Student: The target is a DUF192 domain-containing protein from Methylophilus: MKVMILHSQRTIVSTLNVAEGYFSRLRGLMFRKALNSGEGLLIKPCKQIHTHFMRFPIDAIFMDHKNVVIHIEHGLRPWKITPFYKQALSVLEVNQGCAVDINLGDTLEIVK

The starting nanobody is: EVQLVESGGGLVQAGGSLRLSCVASGINFARADLAWYRQPPGNERDWVATILPWVSGYADSVKGRFTVSRDNAKNTLYLQMNSLEPEDTATYYCWDLRNFIWGQGTLVTVSS

In silico complex, binder last:
């Protein structure tokens, strides 16, 4: 699965993992050494994340039920908690810097 | 429903020790993921320590002085604070990583 910016057709994730189960959503990226190039984790449902026991910074992209971007945490460091985003339904976690060309209000498309 | 109740705060002289307690309900405590945060007067909440069933982590400013632990029989999280400094003055909160639930806080004042 891939993630693309709808308006530009730019691929931002070439290898998407999805965390929908309770345990997989809880674990997230904890204890991992790195995300591979082009790798992303979609956590759904999700309105707030933490980075406890993470080993690298990320960009965290919060999206509503239509995959419209409502907030981006750029360069979110380990051992942090984000605000609660009431309108969020999911969070896409990517390597730091991968969200630089994404703007609030952009729609992200998940493509098989 | 998850509830967290902190206690054990108070006034202590610099160099002294204090043990905080956080009693948890509504969770499987033996498998819980819990943290201590603190909010110095007029400042943001800062991470102090996190405990999982198999690992714990500490902020650099408290390493070697503070110890997080749990007593599963009492559903209680502890923070043992030794060699207290005036900079440790804060309201201390316990936090549930899974449910994003905060306790009410307990005030620690360290006098010089």
């Amino acid at each position: 699965m891939k993630v693309m910016i709808l308006h530009s057709q730019r691929t931002i994730v070439s290898t998407l993992n999805v965390a929908e189960g309770y345990f997989s959503r809880l674990r997230g990226l904890m204890f991992r050494k790195a995300l591979n190039s082009g790798e992303g984790l979609l956590i759904k449902p999700c309105k707030q994340i933490h980075t406890h026991f993470m080993r690298f910074p990320i960009d965290a992209i919060f999206m509503d039920h239509k995959n419209v971007v409502i907030h981006i945490e750029h360069g979110l460091r380990p051992w942090k908690i984000t605000p609660f985003y009431k309108q969020a339904l999911s969070v896409l976690e990517v390597n730091q810097g991968c969200a630089v060309d994404i703007n609030l209000g952009d729609t992200l498309e998940i493509v098989k | 429903e998850v509830q967290l109740v902190e206690s054990g705060g108070g006034l202590v002289q610099a160099g002294g020790s204090l043990r905080l307690s956080c009693v948890a309900s509504g969770i499987n405590f033996a498998r819980a993921d819990l943290a201590w945060y603190r909010q110095p007067p007029g400042n943001e909440r800062d991470w102090v320590a996190t405990i999982l069933p198999w690992v714990s982590g500490y902020a650099d400013s408290v390493k070697g002085r503070f110890t997080v632990s749990r007593d599963n029989a009492k559903n209680t999280l502890y923070l043992q604070m030794n060699s207290l400094e005036p900079e440790d003055t804060a309201t201390y909160y316990c936090w549930d990583l899974r449910n994003f639930i905060w306790g009410q806080g307990t005030l620690v004042t360290v006098s010089s």

Where do they meet?

Tutor: The site spans the target's helical residues Y22, L26 and R27 and its loop residues F31, Q48, I49, H50, H52, F53, W79, K80 and I81. Numbering runs sequentially along each chain, with no antibody scheme. Every structure and binding outcome here is a computed prediction, not a measurement.

Student: What does F100→H do in the binder's CDR3?

Tutor: That candidate ranks far worse than the start. F100 lies against the target's Q48, I49, H50 and I81, whereas with histidine no reliable pose emerges. The smaller, more polar ring probably suits the two isoleucines poorly.

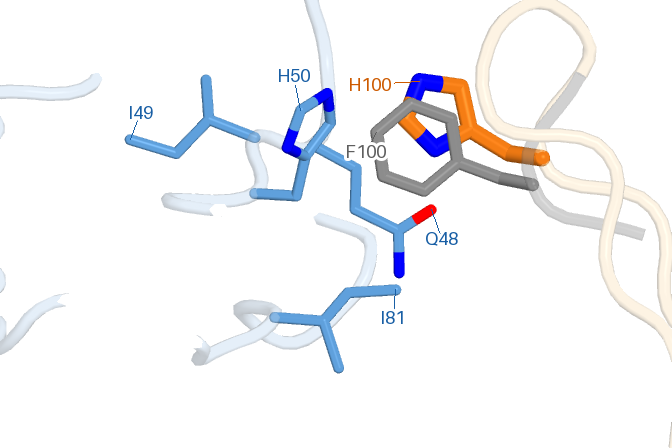
F100→H beside target Q48, I49, H50 and I81, with the old side chain gray, the new one orange and the target blue. Here and below, any dashes link polar atoms that lie close in one sampled model; the description keeps to bonds found in a majority of the models.

Student: How about W95→M with L97→Q, also in CDR3?

Tutor: The pair ranks far worse. Both original residues touch target H50 and H52, and W95 also reaches I81. The candidate has no dependable placement. Losing an aromatic face or adding polarity could be responsible, but the two effects cannot be separated.

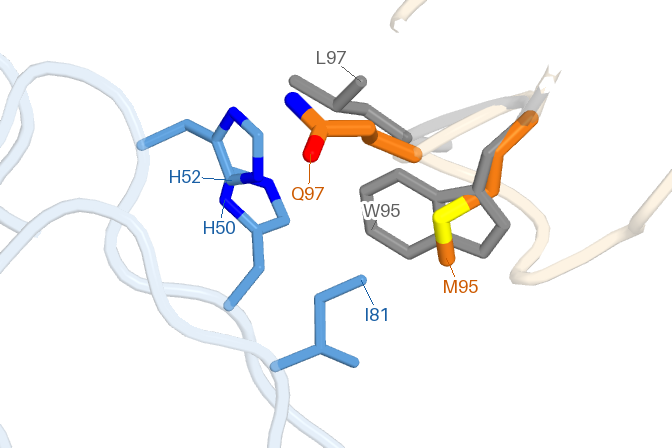
W95→M and L97→Q, laid onto the earlier design's pose, with target H50, H52 and I81.

Student: And R98→H in the same loop?

Tutor: It ranks about level, so the start remains the running best. Arginine touches target Y22 and L26, while histidine keeps only L26. The Y22 contact appears dispensable.

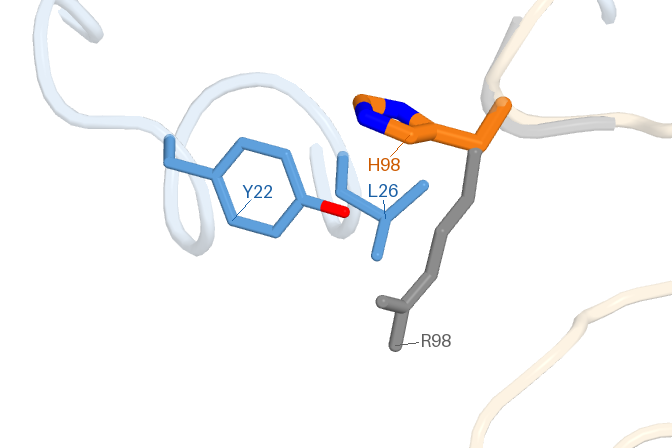
R98→H with target Y22 and L26.

Student: What happens with L97→R?

Tutor: It ranks far worse. Leucine rests against target H50 and H52, and with arginine the complex becomes uncertain. A long, charged side chain probably fits badly where a compact hydrophobic one meets those rings.

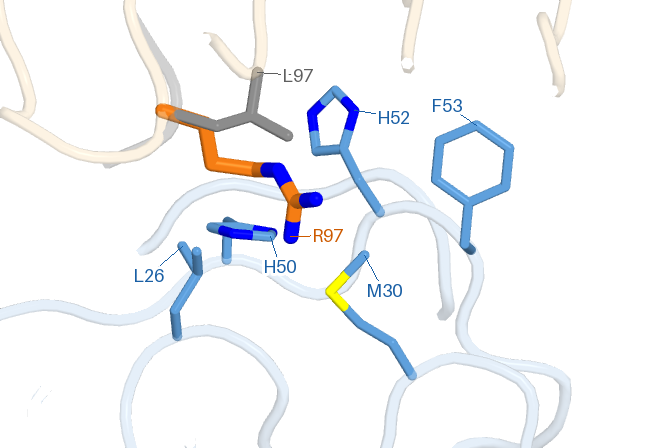
L97→R, laid onto the earlier design's pose, near target L26, M30, H50, H52 and F53.

Student: What about G57→A in CDR2?

Tutor: This candidate ranks better and becomes the running best. Glycine only grazes target F53 and W79, while alanine packs against both. Its methyl group plausibly fills a small gap beside the two aromatic rings.

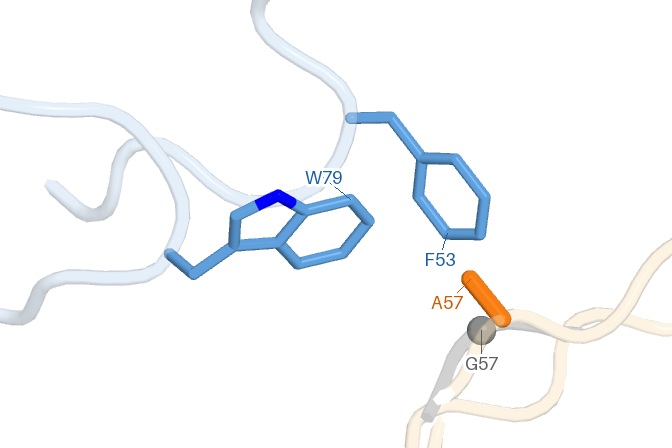
G57→A with target F53 and W79.

Student: On that design, how does A57→V fare with A35→D in CDR1?

Tutor: Together they rank far worse. A57 contacts target F53 and W79, and A35 just brushes H52, but the candidate lacks a credible pose. Valine may be too bulky, or aspartate may bury a charge. Neither is tested alone.

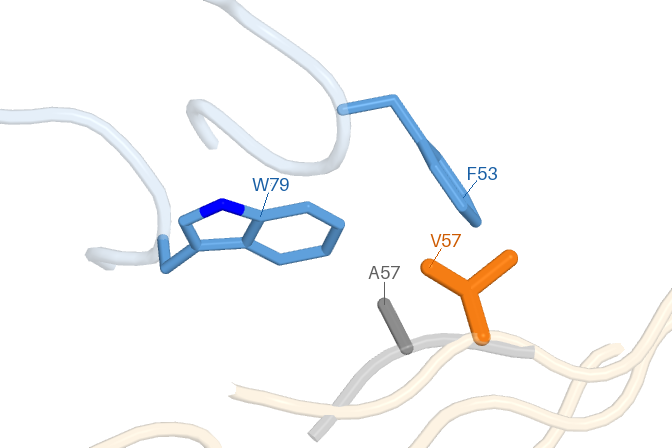
A57→V with target F53 and W79.

Student: What does T50→F give in CDR2?

Tutor: A candidate that ranks far worse. Threonine hydrogen-bonds to target H52 and lies against both H52 and F53. Phenylalanine yields no trustworthy pose, perhaps because it removes the hydroxyl and adds considerable bulk.

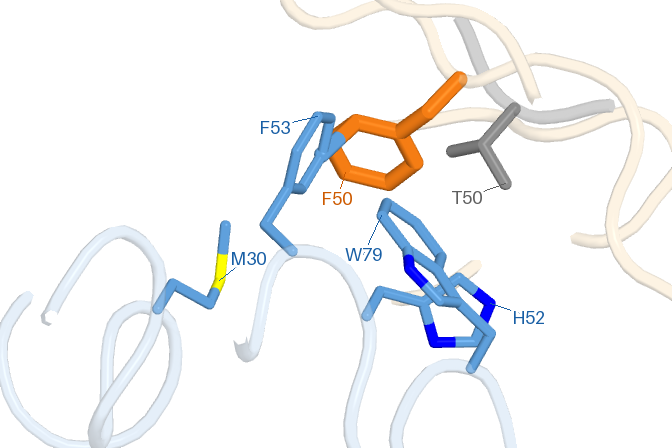
T50→F among target M30, H52, F53 and W79.

Student: And T50→L combined with W95→V?

Tutor: This also ranks far worse, and its placement is unresolved. Leucine cannot make threonine's hydrogen bond to target H52, and valine offers much less surface than the tryptophan that covers H50, H52 and I81. Either loss could matter.

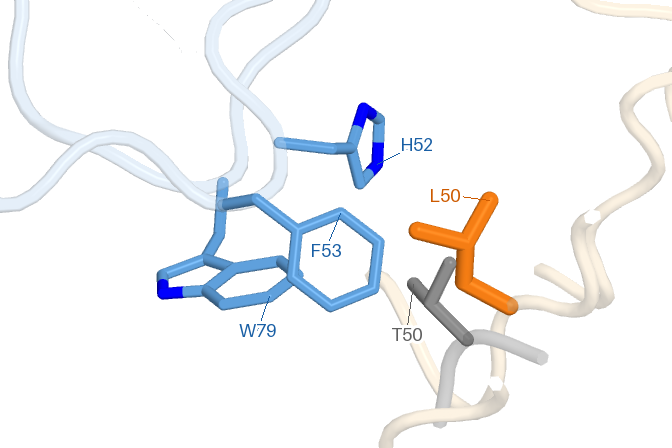
T50→L with target H52, F53 and W79.

Student: How does V55→T in CDR2 do alongside L97→R?

Tutor: The combination ranks far worse. In the running best, V55 touches target F53, and L97 touches H50 and H52; the candidate cannot be placed with confidence. L97→R alone had a similar effect, so this says little about threonine.

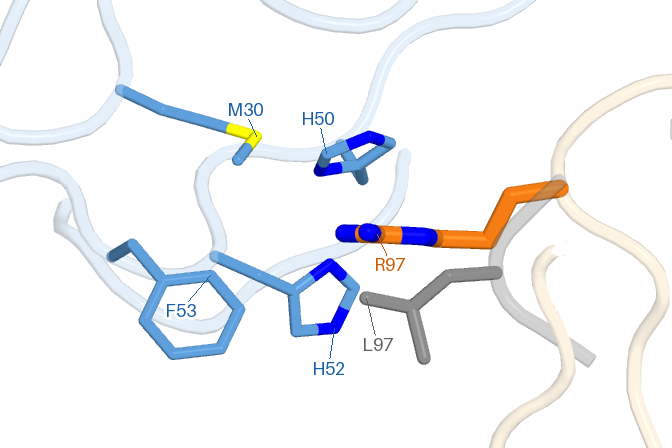
L97→R near target M30, H50, H52 and F53.

Student: What about V55→A by itself?

Tutor: It ranks worse. Alanine still touches target F53, as valine does, so the contact partner alone does not explain the drop. Presumably the smaller side chain covers less of the ring.

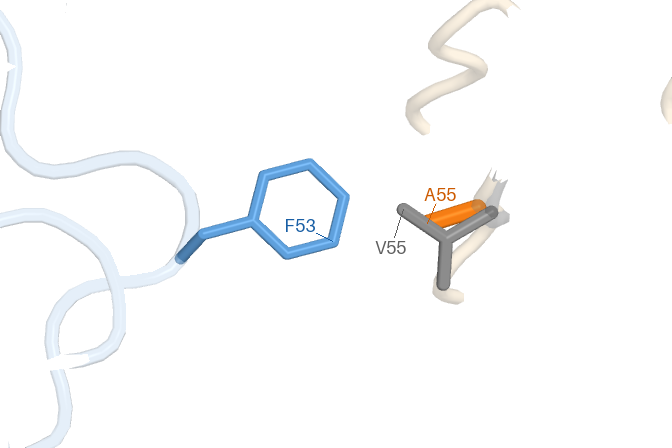
V55→A with target F53.

Student: And V55→T with N99→R in CDR3?

Tutor: That pair ranks better, and both substitutions join A57 in the running best. Threonine is branched like valine and keeps the contact with target F53. Position 99 has no consistent target contact before or after. The contacts do not explain the gain, and neither substitution can take the credit alone.

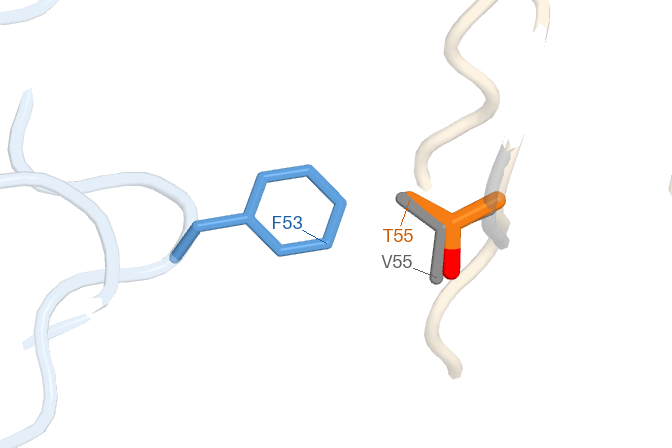
V55→T with target F53.

Student: How does F100→R compare with that design?

Tutor: It ranks far worse. Phenylalanine's packing against target Q48, I49, H50 and I81 gives way to an uncertain pose. Taken with the histidine result, this suggests the patch prefers a nonpolar ring to a polar or charged group.

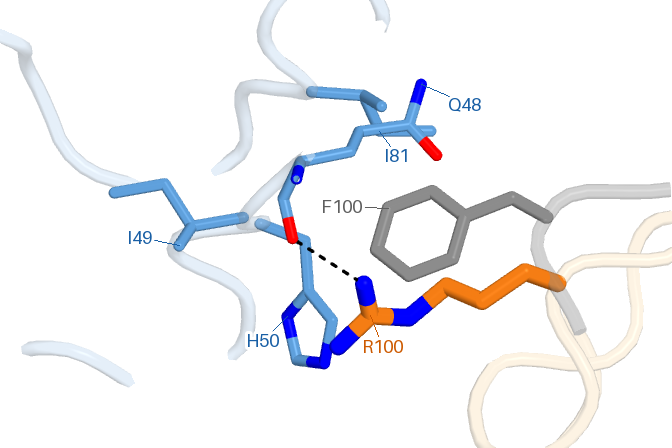
F100→R with target Q48, I49, H50 and I81.

Student: What does A30→V do in CDR1?

Tutor: The ranking is essentially unchanged, and alanine stays. Neither residue makes lasting contact with the target, so the added hydrophobic surface probably has nothing to meet.

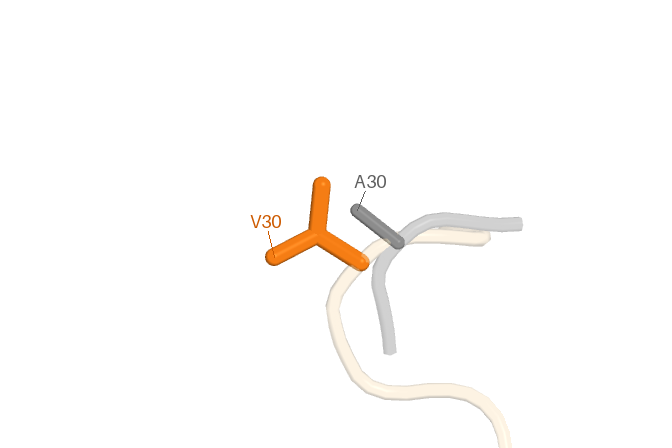
A30→V, with no target residue close enough to be drawn.

Student: And D33→E in that loop?

Tutor: It ranks better and is carried into the running best. Aspartate has no steady partner on the target, whereas glutamate forms a salt bridge with R27. The charge is the same, so the extra methylene probably supplies the necessary reach.

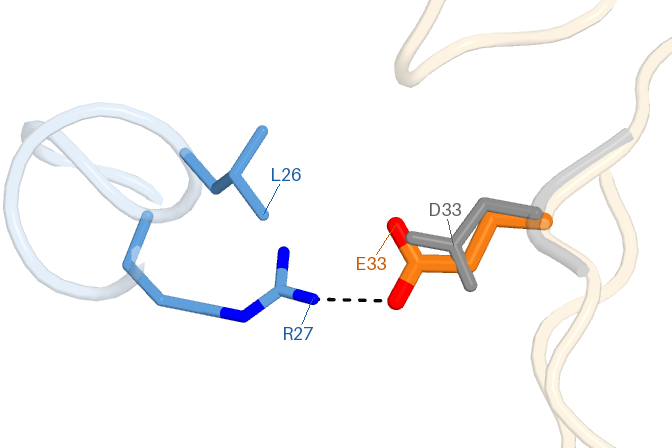
D33→E with target L26 and R27.

Student: What happens with A57→G on this background?

Tutor: The reversal ranks worse. Alanine's packing against target F53 and W79 dwindles to a faint touch on F53. This agrees with the earlier inference that the methyl group fills useful space.

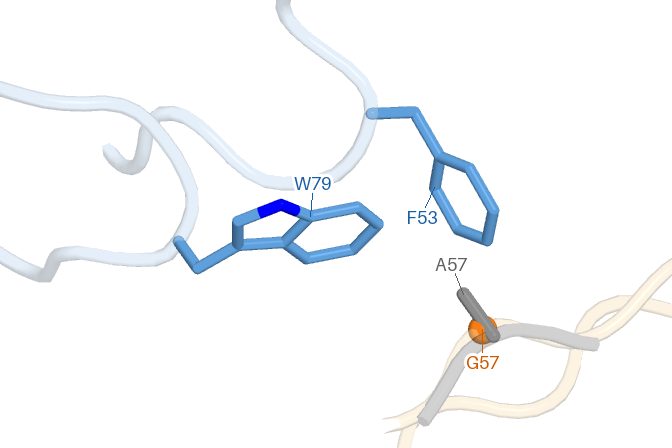
A57→G with target F53 and W79.

Student: How about T55→H?

Tutor: That candidate ranks worse. Histidine keeps threonine's contact with target F53, but the binder's neighbouring W54 loses its contact with target F31. The larger ring may shift this part of CDR2.

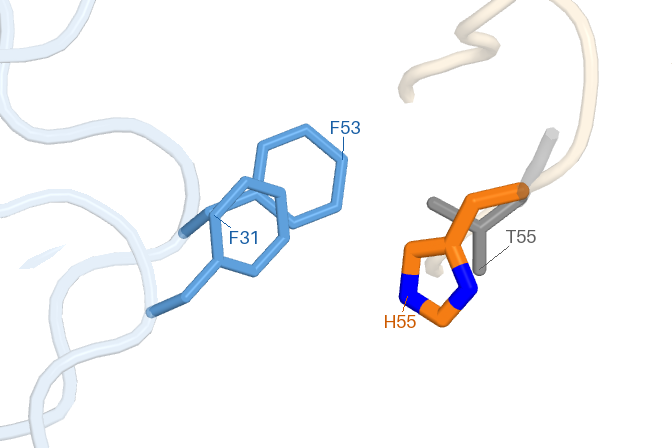
T55→H with target F31 and F53.

Student: Which design comes out best overall?

Tutor: The one carrying D33→E, V55→T, G57→A and N99→R. It ranks far better than the start, and its predicted interface is confident: EVQLVESGGGLVQAGGSLRLSCVASGINFARAELAWYRQPPGNERDWVATILPWTSAYADSVKGRFTVSRDNAKNTLYLQMNSLEPEDTATYYCWDLRRFIWGQGTLVTVSS

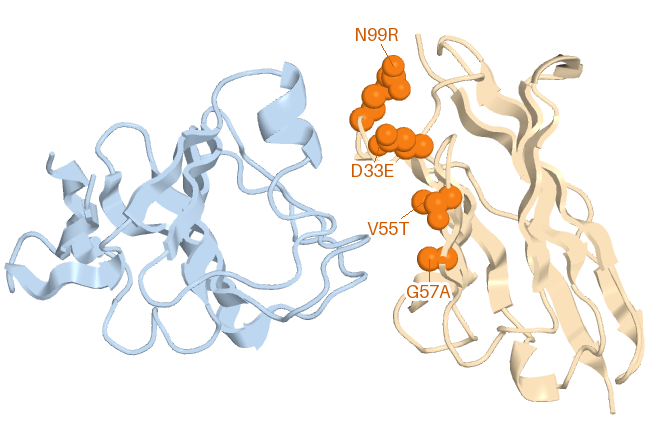
The whole final complex, with the target pale blue, the binder pale orange and the side chains that differ from the start as orange spheres.

Student: So what does this target want from a binder?

Tutor: The predictions favor mostly aromatic and hydrophobic packing around target H50, H52, F53 and I81. In the binder's CDR3, that means nonpolar F100 and L97, together with W95, although W95 is only ever changed in pairs. Binder T50 and Y37 both hydrogen-bond to target H52, and the predictions favor keeping the small hydroxyl-bearing residue at 50. The framework's W47 and W102 meet target W79 and I81 respectively, while CDR2's L52 and W54 cover F31. Those four and Y37 are never varied, so their importance is inferred from contacts alone.

Around this core, the predictions favor well-matched size: alanine at binder position 57 against target F53 and W79, a small branched residue at 55 against F53, and glutamate at 33 to reach R27. Binder positions 30 and 98 tolerate the substitutions tried, though R98 ends up near the like charge of target R27. The choices predicted to weaken binding are arginine at 97 or 100, histidine at 100 or 55, phenylalanine at 50, alanine at 55 and glycine at 57.